The target was the antitoxin of a RelE/RelB toxin-antitoxin system from Bacillota.

Target sequence: MVPKKVGVIMQEVINATDVRRDWGRFIDNVVRLKPSLVKRNRDYLAAMSLEHLEVVLTPYRFTIEYEKEADDSLSGSLKELDIIANAASLGALKTEFAKELIEYAQEYMDEFDKYYGAPNRKAHFPYVMRVLIQKDEDAVRGLLDA

Starting minibinder sequence: QNRQQVFQEVQEANRELKAAFKAYIEADRSGNADDFEIARAIRRVEVTYAKYQEAKKRWIEALRQ

Computed backbone of the complex, before any changes:
């Protein structure tokens, strides 16, 4: 039964009991049709496919700011996060940033309440999610613009 | 001030920020820190973050020249 009072704009909010009753139909609808909102008492949650989440997260990419040193190596930082690196070439710099991004994103999620609640780090969350939903390091590397 | 020196200042500020953040995480995780100690750790993270952003701003301005 859908609650008579809905606290969000979306008209069709599915209660948690109905999701449990027909889990397979819920998953098929979320993956093949459209995102859903689910309600349990006063709590709402959203369900969406990774394909749709990728679209939501489209703006969350990384910009490399870098310079060449006297020895032809590169010094760089990311504009969007507080990560810096040095490497022998731009390709090596991108690879180093991709590795550091994955490490940070995994730590952020592993200690979510501490990271999300910390000064200046709530805004990192959509970037962290964009990294975590990629299939591998090469895909994360593809989020870097130089 | 040459650009290599300016980037070294960014690196130094980044290390201070990372250390401040680690100290905050450790204080919060231990469960023994009182509210004053947690607030101090938060303020240190905020101060080091601002210092890092200012150093990075100077480095970026140096790149344009």
């Amino acid at each position: 039964m859908v609650p008579k009072k809905v606290g969000v704009i979306m008209q069709e909010v599915i209660n948690a009991t109905d999701v449990r009753r027909d889990w397979g139909r819920f998953i098929d609808n979320v993956v093949r049709l459209k995102p859903s909102l689910v309600k349990r008492n006063r709590d709402y949650l959203a369900a969406m496919s990774l394909e749709h989440l990728e679209v939501v997260l489209t703006p969350y990419r990384f910009t490399i700011e870098y310079e060449k040193e006297a020895d032809d190596s590169l010094s760089g930082s990311l504009k969007e996060l507080d990560i810096i690196a040095n490497a022998a070439s731009l390709g090596a710099l991108k690879t180093e940033f991709a590795k550091e991004l994955i490490e940070y994103a995994q730590e952020y999620m592993d200690e979510f309440d501490k990271y999300y609640g910390a000064p200046n780090r709530k805004a990192h969350f959509p970037y962290v999610m964009r990294v975590l939903i990629q299939k591998d390091e090469d895909a994360v590397r593809g989020l870097l613009d130089a | 001030q040459n650009r290599q020196q300016v980037f070294q200042e960014v690196q130094e500020a980044n290390r201070e920020l990372k250390a401040a953040f680690k100290a905050y995480i450790e204080a919060d995780r231990s469960g023994n820190a009182d509210d004053f100690e947690i607030a101090r750790a938060i303020r240190r993270v905020e101060v080091t973050y601002a210092k890092y952003q200012e150093a990075k701003k100077r480095w970026i301005e140096a790149l344009r020249q």

All structures were predicted, and each gain, loss or retention of binding was computed rather than measured.

## Mutant 1: F21T/Y52R

F21T/Y52R underperformed the starting design in silico by a wide margin. In that design, F21 on binder helix 1 lay against target Y115, A118 and R121, and Y52 on helix 2 lay against target D82 and I84. The mutant could not be placed reliably on the target. Removing two aromatic contacts at once was a plausible cause, although their effects could not be separated. The starting design remained the incumbent.

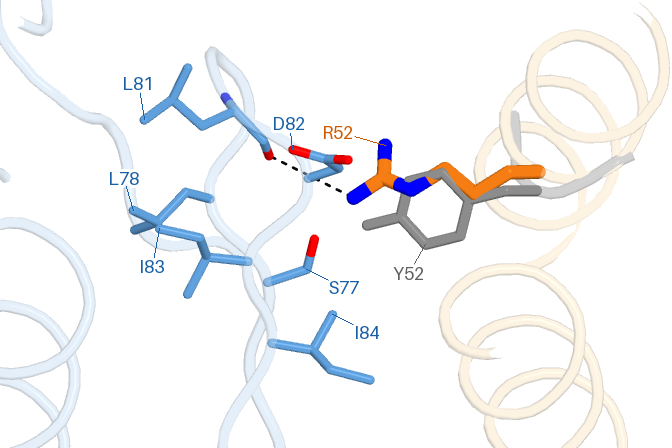
Y52R near target L81, D82 and I84, with the old side chain in gray, the new one in orange and target residues in blue. Here and below, any dashes link polar atoms that lie close in one sampled model; a bond that most other predictions lack is treated as absent in the text.

## Mutant 2: R3A/E46Y

The R3A/E46Y mutant underperformed the incumbent in silico and was dropped. On helix 1, alanine gave up the salt bridge from R3 to target E67, while binder Q4 gained hydrogen bonds to target E67 and E69. On helix 2, Y46 kept the contact with target P119 and extended it to N120. These additions brought no net benefit, but neither edit could be singled out as the cause.

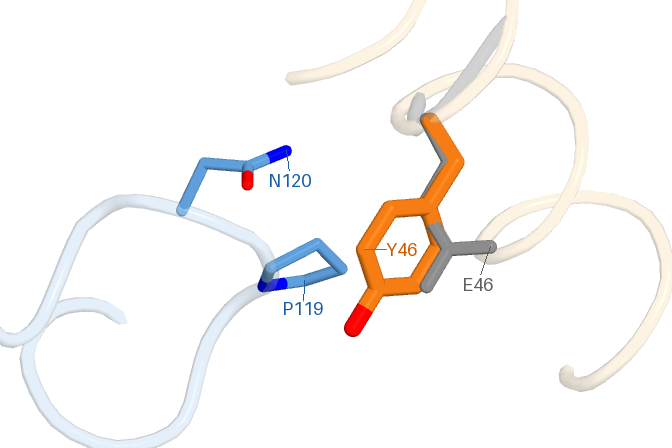
E46Y beside target P119 and N120.

## Mutant 3: R3K/Y52A

With R3K/Y52A, predicted binding fell below that of the incumbent. K3 preserved the salt bridge to target E67, whereas A52 was too short to keep the tyrosine's contacts with target D82 and I84. Binder W59 also lost its hydrogen bond and packing with target E67. The vacated space at position 52 seemed the likelier cause, and neither edit was kept.

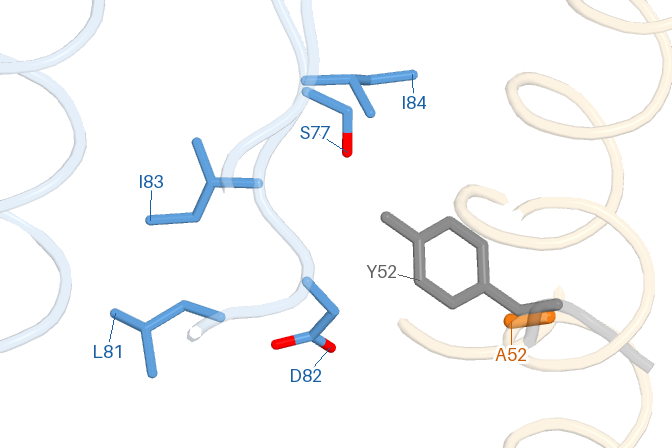
Y52A near target D82 and I84.

## Mutant 4: F7H

F7H underperformed in silico and was not retained. On helix 1, F7 had rested on S75 in a target strand, while histidine formed a hydrogen bond to target E69 instead. A polar contact with an exposed carboxylate competes with water, and it probably did not repay the loss of the larger, more hydrophobic ring.

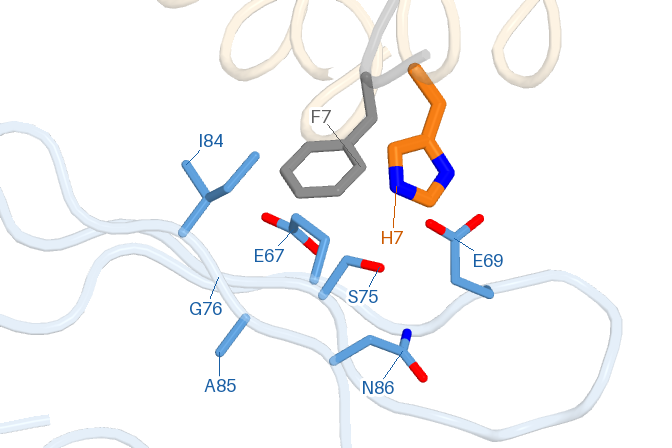
F7H among target E69, S75, G76 and I84.

## Mutant 5: F7I/Y24A

A large computed loss followed F7I/Y24A, leaving the incumbent in place. The edits removed two rings from helix 1, one against target S75 and the other against target A118. No dependable binding arrangement emerged, so the new contacts could not be assessed. Weakening two distant patches together may have left too little surface to orient the helix.

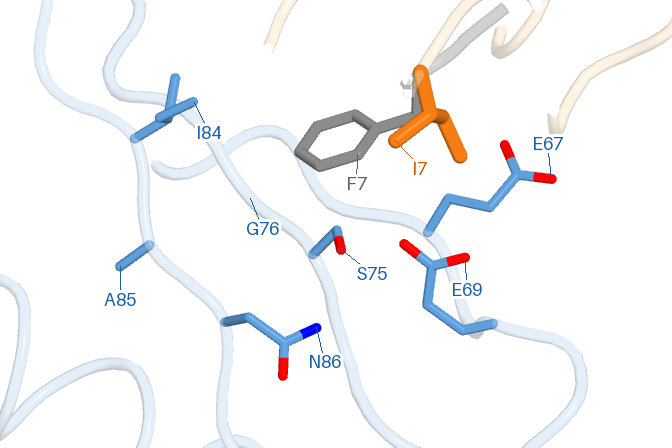
F7I near target S75, G76 and I84.

## Mutant 6: F21E

F21E fell far short of the incumbent in silico and was discarded. The phenylalanine had packed against target Y115, A118 and R121, and with glutamate the position of the binder became uncertain. Although R121 offered a possible charge partner, the result suggested that this site needed a hydrophobic side chain. Burying a carboxylate there would be costly, as would its proximity to target D82.

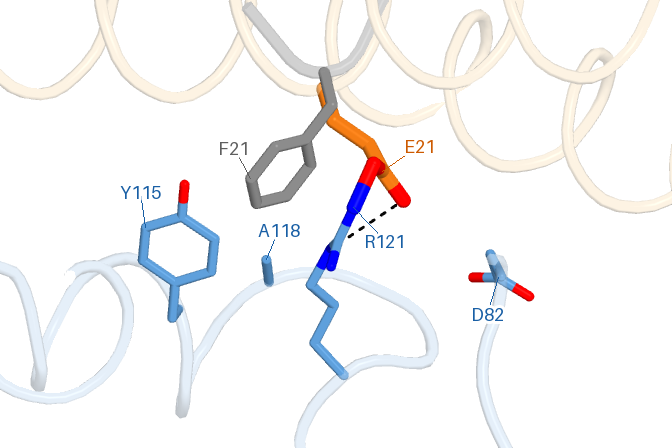
F21E among target D82, Y115, A118 and R121.

## Mutant 7: D28L

D28L outperformed the incumbent in silico. On helix 1, D28 had only grazed target K114, despite their opposite charges, whereas leucine packed against it. Lysine carries a long hydrocarbon stem below its charged tip, and covering that stem probably extended the hydrophobic patch beside binder Y24 and I25. The mutant became the new incumbent.

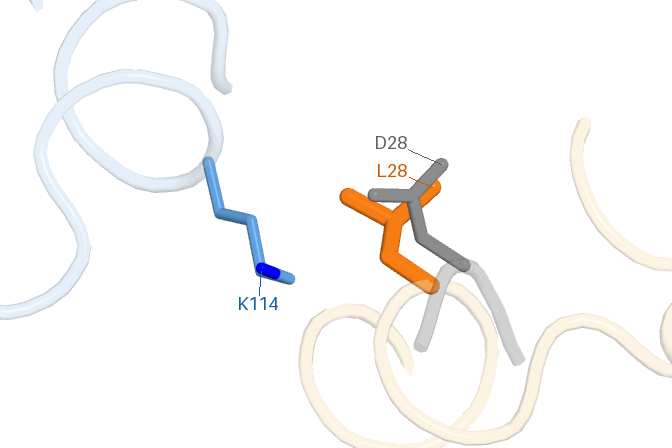
D28L beside target K114.

## Mutant 8: I60H

In silico, I60H underperformed the D28L incumbent and was set aside. Near the end of helix 2, I60 had packed against target E65, and histidine replaced that contact with a hydrogen bond to the same residue. As at position 7, a bond to a glutamate was apparently a poor exchange for a nonpolar side chain.

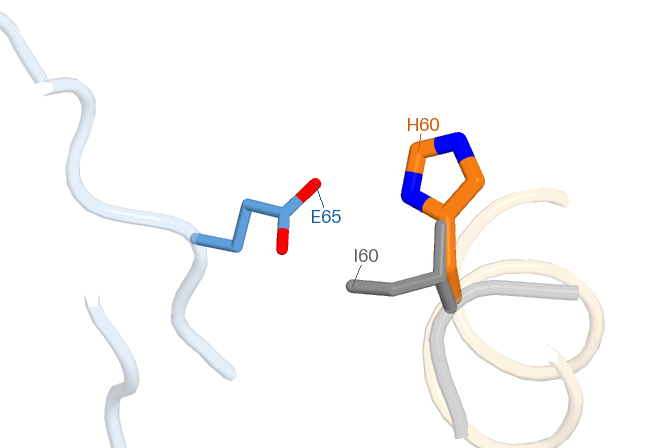
I60H beside target E65.

## Mutant 9: V10L/I60V

V10L/I60V performed about as well as the incumbent in silico. On helix 1, L10 packed against target I84, which valine had scarcely reached, while the shortened V60 drew back from target E65. Other contacts shifted in both directions: binder W59 gained target S75, for example, and binder Y52 lost target I84. Gains and losses may have cancelled, and the edits were not carried forward.

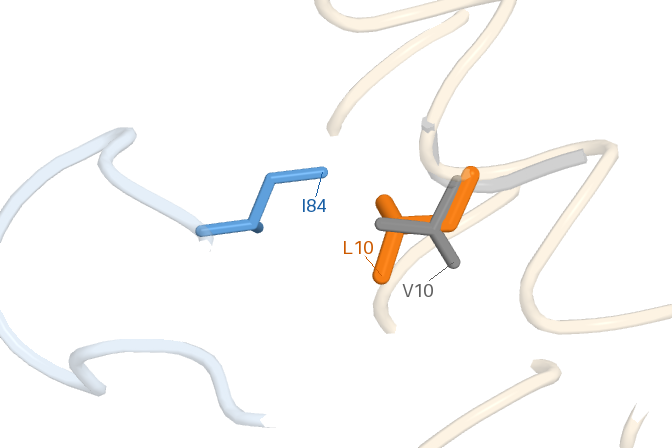
V10L beside target I84.

## Mutant 10: Y52H

Predicted binding was essentially unchanged by Y52H. Histidine stayed against target D82 but no longer reached I84, and binder K56 gained a hydrogen bond to the backbone of target L81. Set beside the alanine mutant, this suggested that contact with D82 mattered more than tyrosine itself. The incumbent kept Y52.

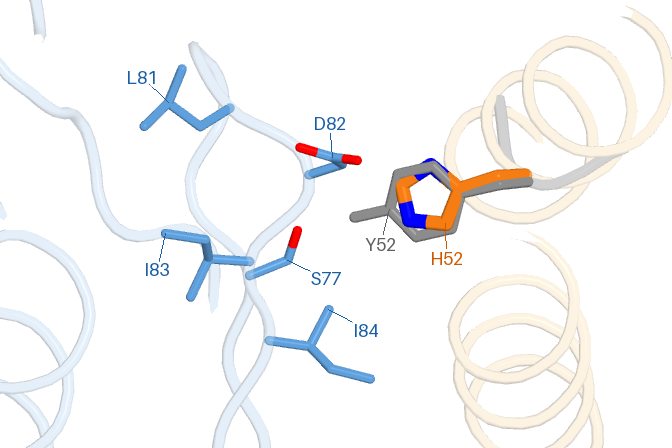
Y52H near target L81, D82 and I84.

## Mutant 11: V10K

V10K underperformed the incumbent in silico and was rejected. In place of valine's marginal contact with target I84, lysine formed a salt bridge to target E65 and a hydrogen bond to S77. However, binder Q11 lost both its packing on target I84 and its hydrogen bond to N86, and binder E46 lost target P119. Fresh contacts made by binder F7 and Q8 suggested that helix 1 had shifted, trading established interactions for less useful ones.

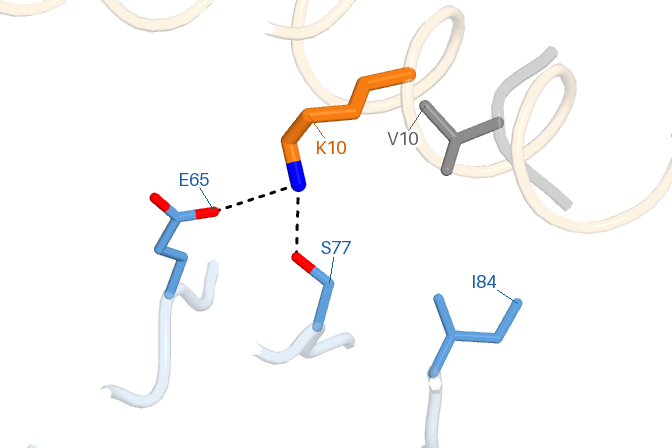
V10K among target E65, S77 and I84.

## Mutant 12: Q11M/Y24M

The two helix 1 edits Q11M/Y24M lowered predicted binding and were not kept. M11 still packed against target I84 but lacked the amide that had bonded to N86. M24 made only glancing contact with target A118 and P119, which the tyrosine ring had covered. Binder R29 also lost target K114, although binder K56 gained a hydrogen bond to target S77. Either edit could have accounted for the decline.

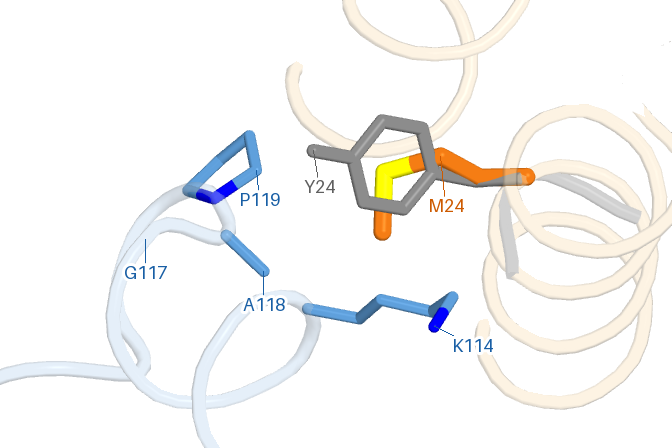
Y24M near target K114, A118 and P119.

## Mutant 13: R3K

R3K roughly matched the incumbent in silico and did not replace it. In these models, both arginine and lysine lay at the fringe of the interface and only brushed target E67. Binder F7 lost its contact with target G76 without evident cost. The neutral result supported the inference that Y52A had driven the loss in mutant 3.

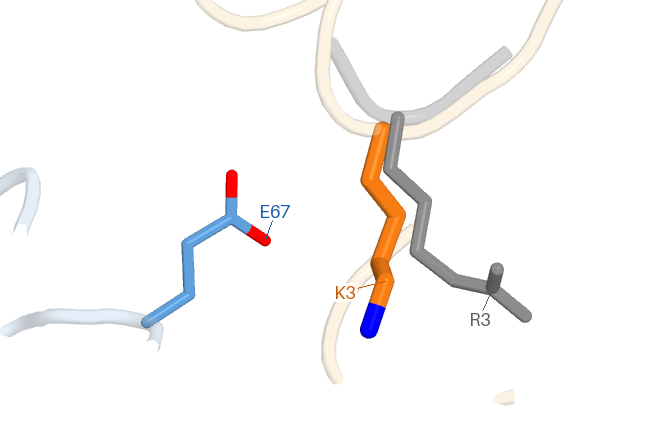
R3K beside target E67.

## Mutant 14: F7W/F21L

F7W/F21L outperformed the incumbent in silico and took its place, retaining D28L. W7 kept the phenylalanine's packing on target S75, G76 and I84, extended it to N86, and formed hydrogen bonds with S75 and N86. Unlike histidine, tryptophan thus added polar contacts while enlarging the ring surface.

L21 lost target A118 but still lay against Y115 and R121, suggesting that this site needed hydrophobicity rather than an aromatic ring. Elsewhere, binder R29 gained a salt bridge to target E107, K56 a hydrogen bond to target S77, and R3 packing against target E67. The richer contacts of W7 offered a plausible explanation, but neither edit was tested alone.

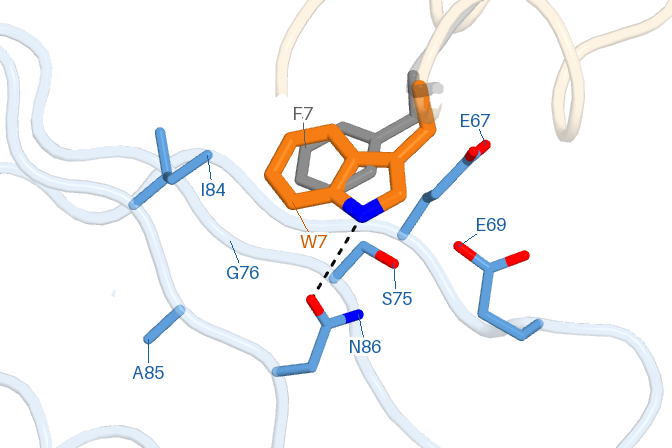
F7W among target S75, G76, I84 and N86.

## Mutant 15: R3K

On the new incumbent, R3K again made little difference to predicted binding. Here R3 both packed against target E67 and formed a salt bridge with it, and lysine kept only the salt bridge. Either positive side chain appeared adequate, and arginine was retained.

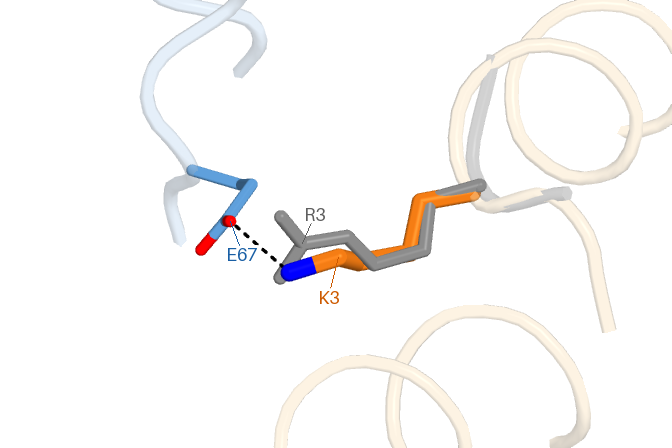
R3K next to target E67.

## Mutant 16: Y49S/Y52M

Y49S/Y52M, both on helix 2, ran level with the incumbent in silico and was not adopted. S49 largely gave up the tyrosine's contact with target N120. M52, like histidine before it, held target D82 but not I84, and binder K56 again bonded to the backbone of target L81. Binder Y24 and R29 lost some contacts, while Y24 and I25 gained others. Neither tyrosine appeared essential, although these rearrangements may have masked a cost.

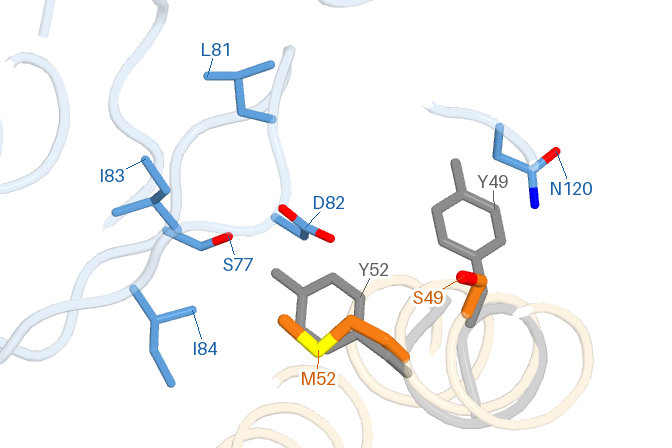
Y52M and Y49S near target D82, I84 and N120.

## Mutant 17: Y52F/W59L

The Y52F/W59L mutant underperformed sharply in silico, and the incumbent stood. F52 preserved packing on target D82 and I84. On helix 2, W59 had spanned target E65, Y66, E67, S75, G76 and S77 and formed a hydrogen bond to E67, but leucine retained only a slight touch on E67. Binder W7 also lost target N86, and V10 lost target I84. Given the tolerance at position 52, removal of the broad indole was the probable cause, though it was not isolated.

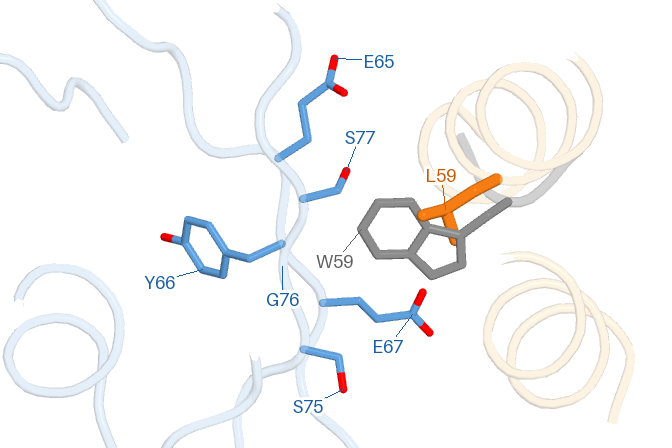
W59L over the target strands bearing E65 to E67 and S75 to S77.

## Mutant 18: N14H

N14H neither outperformed nor underperformed the incumbent appreciably in silico, and it was not taken up. On helix 1, histidine reproduced both of the asparagine's contacts, a hydrogen bond to the backbone of target D82 and packing on I84. Both side chains can donate a hydrogen bond, which probably made them interchangeable here.

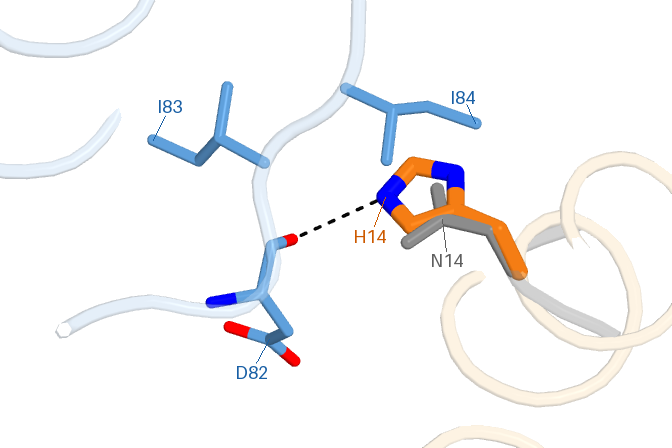
N14H near target D82 and I84.

## Final design and target preferences

The best design was mutant 14, carrying F7W/F21L/D28L. It far outperformed the starting design in silico, and its interface was predicted with confidence.

Final sequence: QNRQQVWQEVQEANRELKAALKAYIEALRSGNADDFEIARAIRRVEVTYAKYQEAKKRWIEALRQ

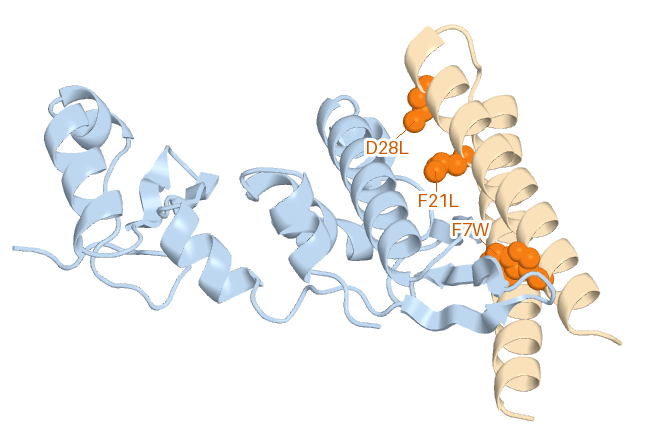
The whole final complex, with the target in pale blue, the binder in pale orange and the side chains that differ from the start as orange spheres.

The predictions favored broad aromatic side chains over the target's strands, with binder W59 across E65 to E67 and S75 to S77, and binder W7 reaching from S75 to N86. Nearby, they favored nonpolar residues at binder positions 10 and 60 and accepted either asparagine or histidine at 14. Binder Q11 supplied a hydrogen bond to target N86, although its value was not tested alone.

Around target K114 to R121, the models preferred hydrophobic coverage from leucine or phenylalanine at binder position 21, leucine at 28 and probably tyrosine at 24. Binder position 52 appeared to need a side chain large enough to reach target D82, such as tyrosine, histidine or methionine. Arginine or lysine served at position 3, facing target E67, and position 49 seemed permissive.

The predictions argued against a negative charge at binder position 21, lysine at 10 and histidine at 7 or 60, and, less directly, against shrinking 24, 52 or 59. New hydrogen bonds and salt bridges were generally not favored when they came at the expense of existing packing.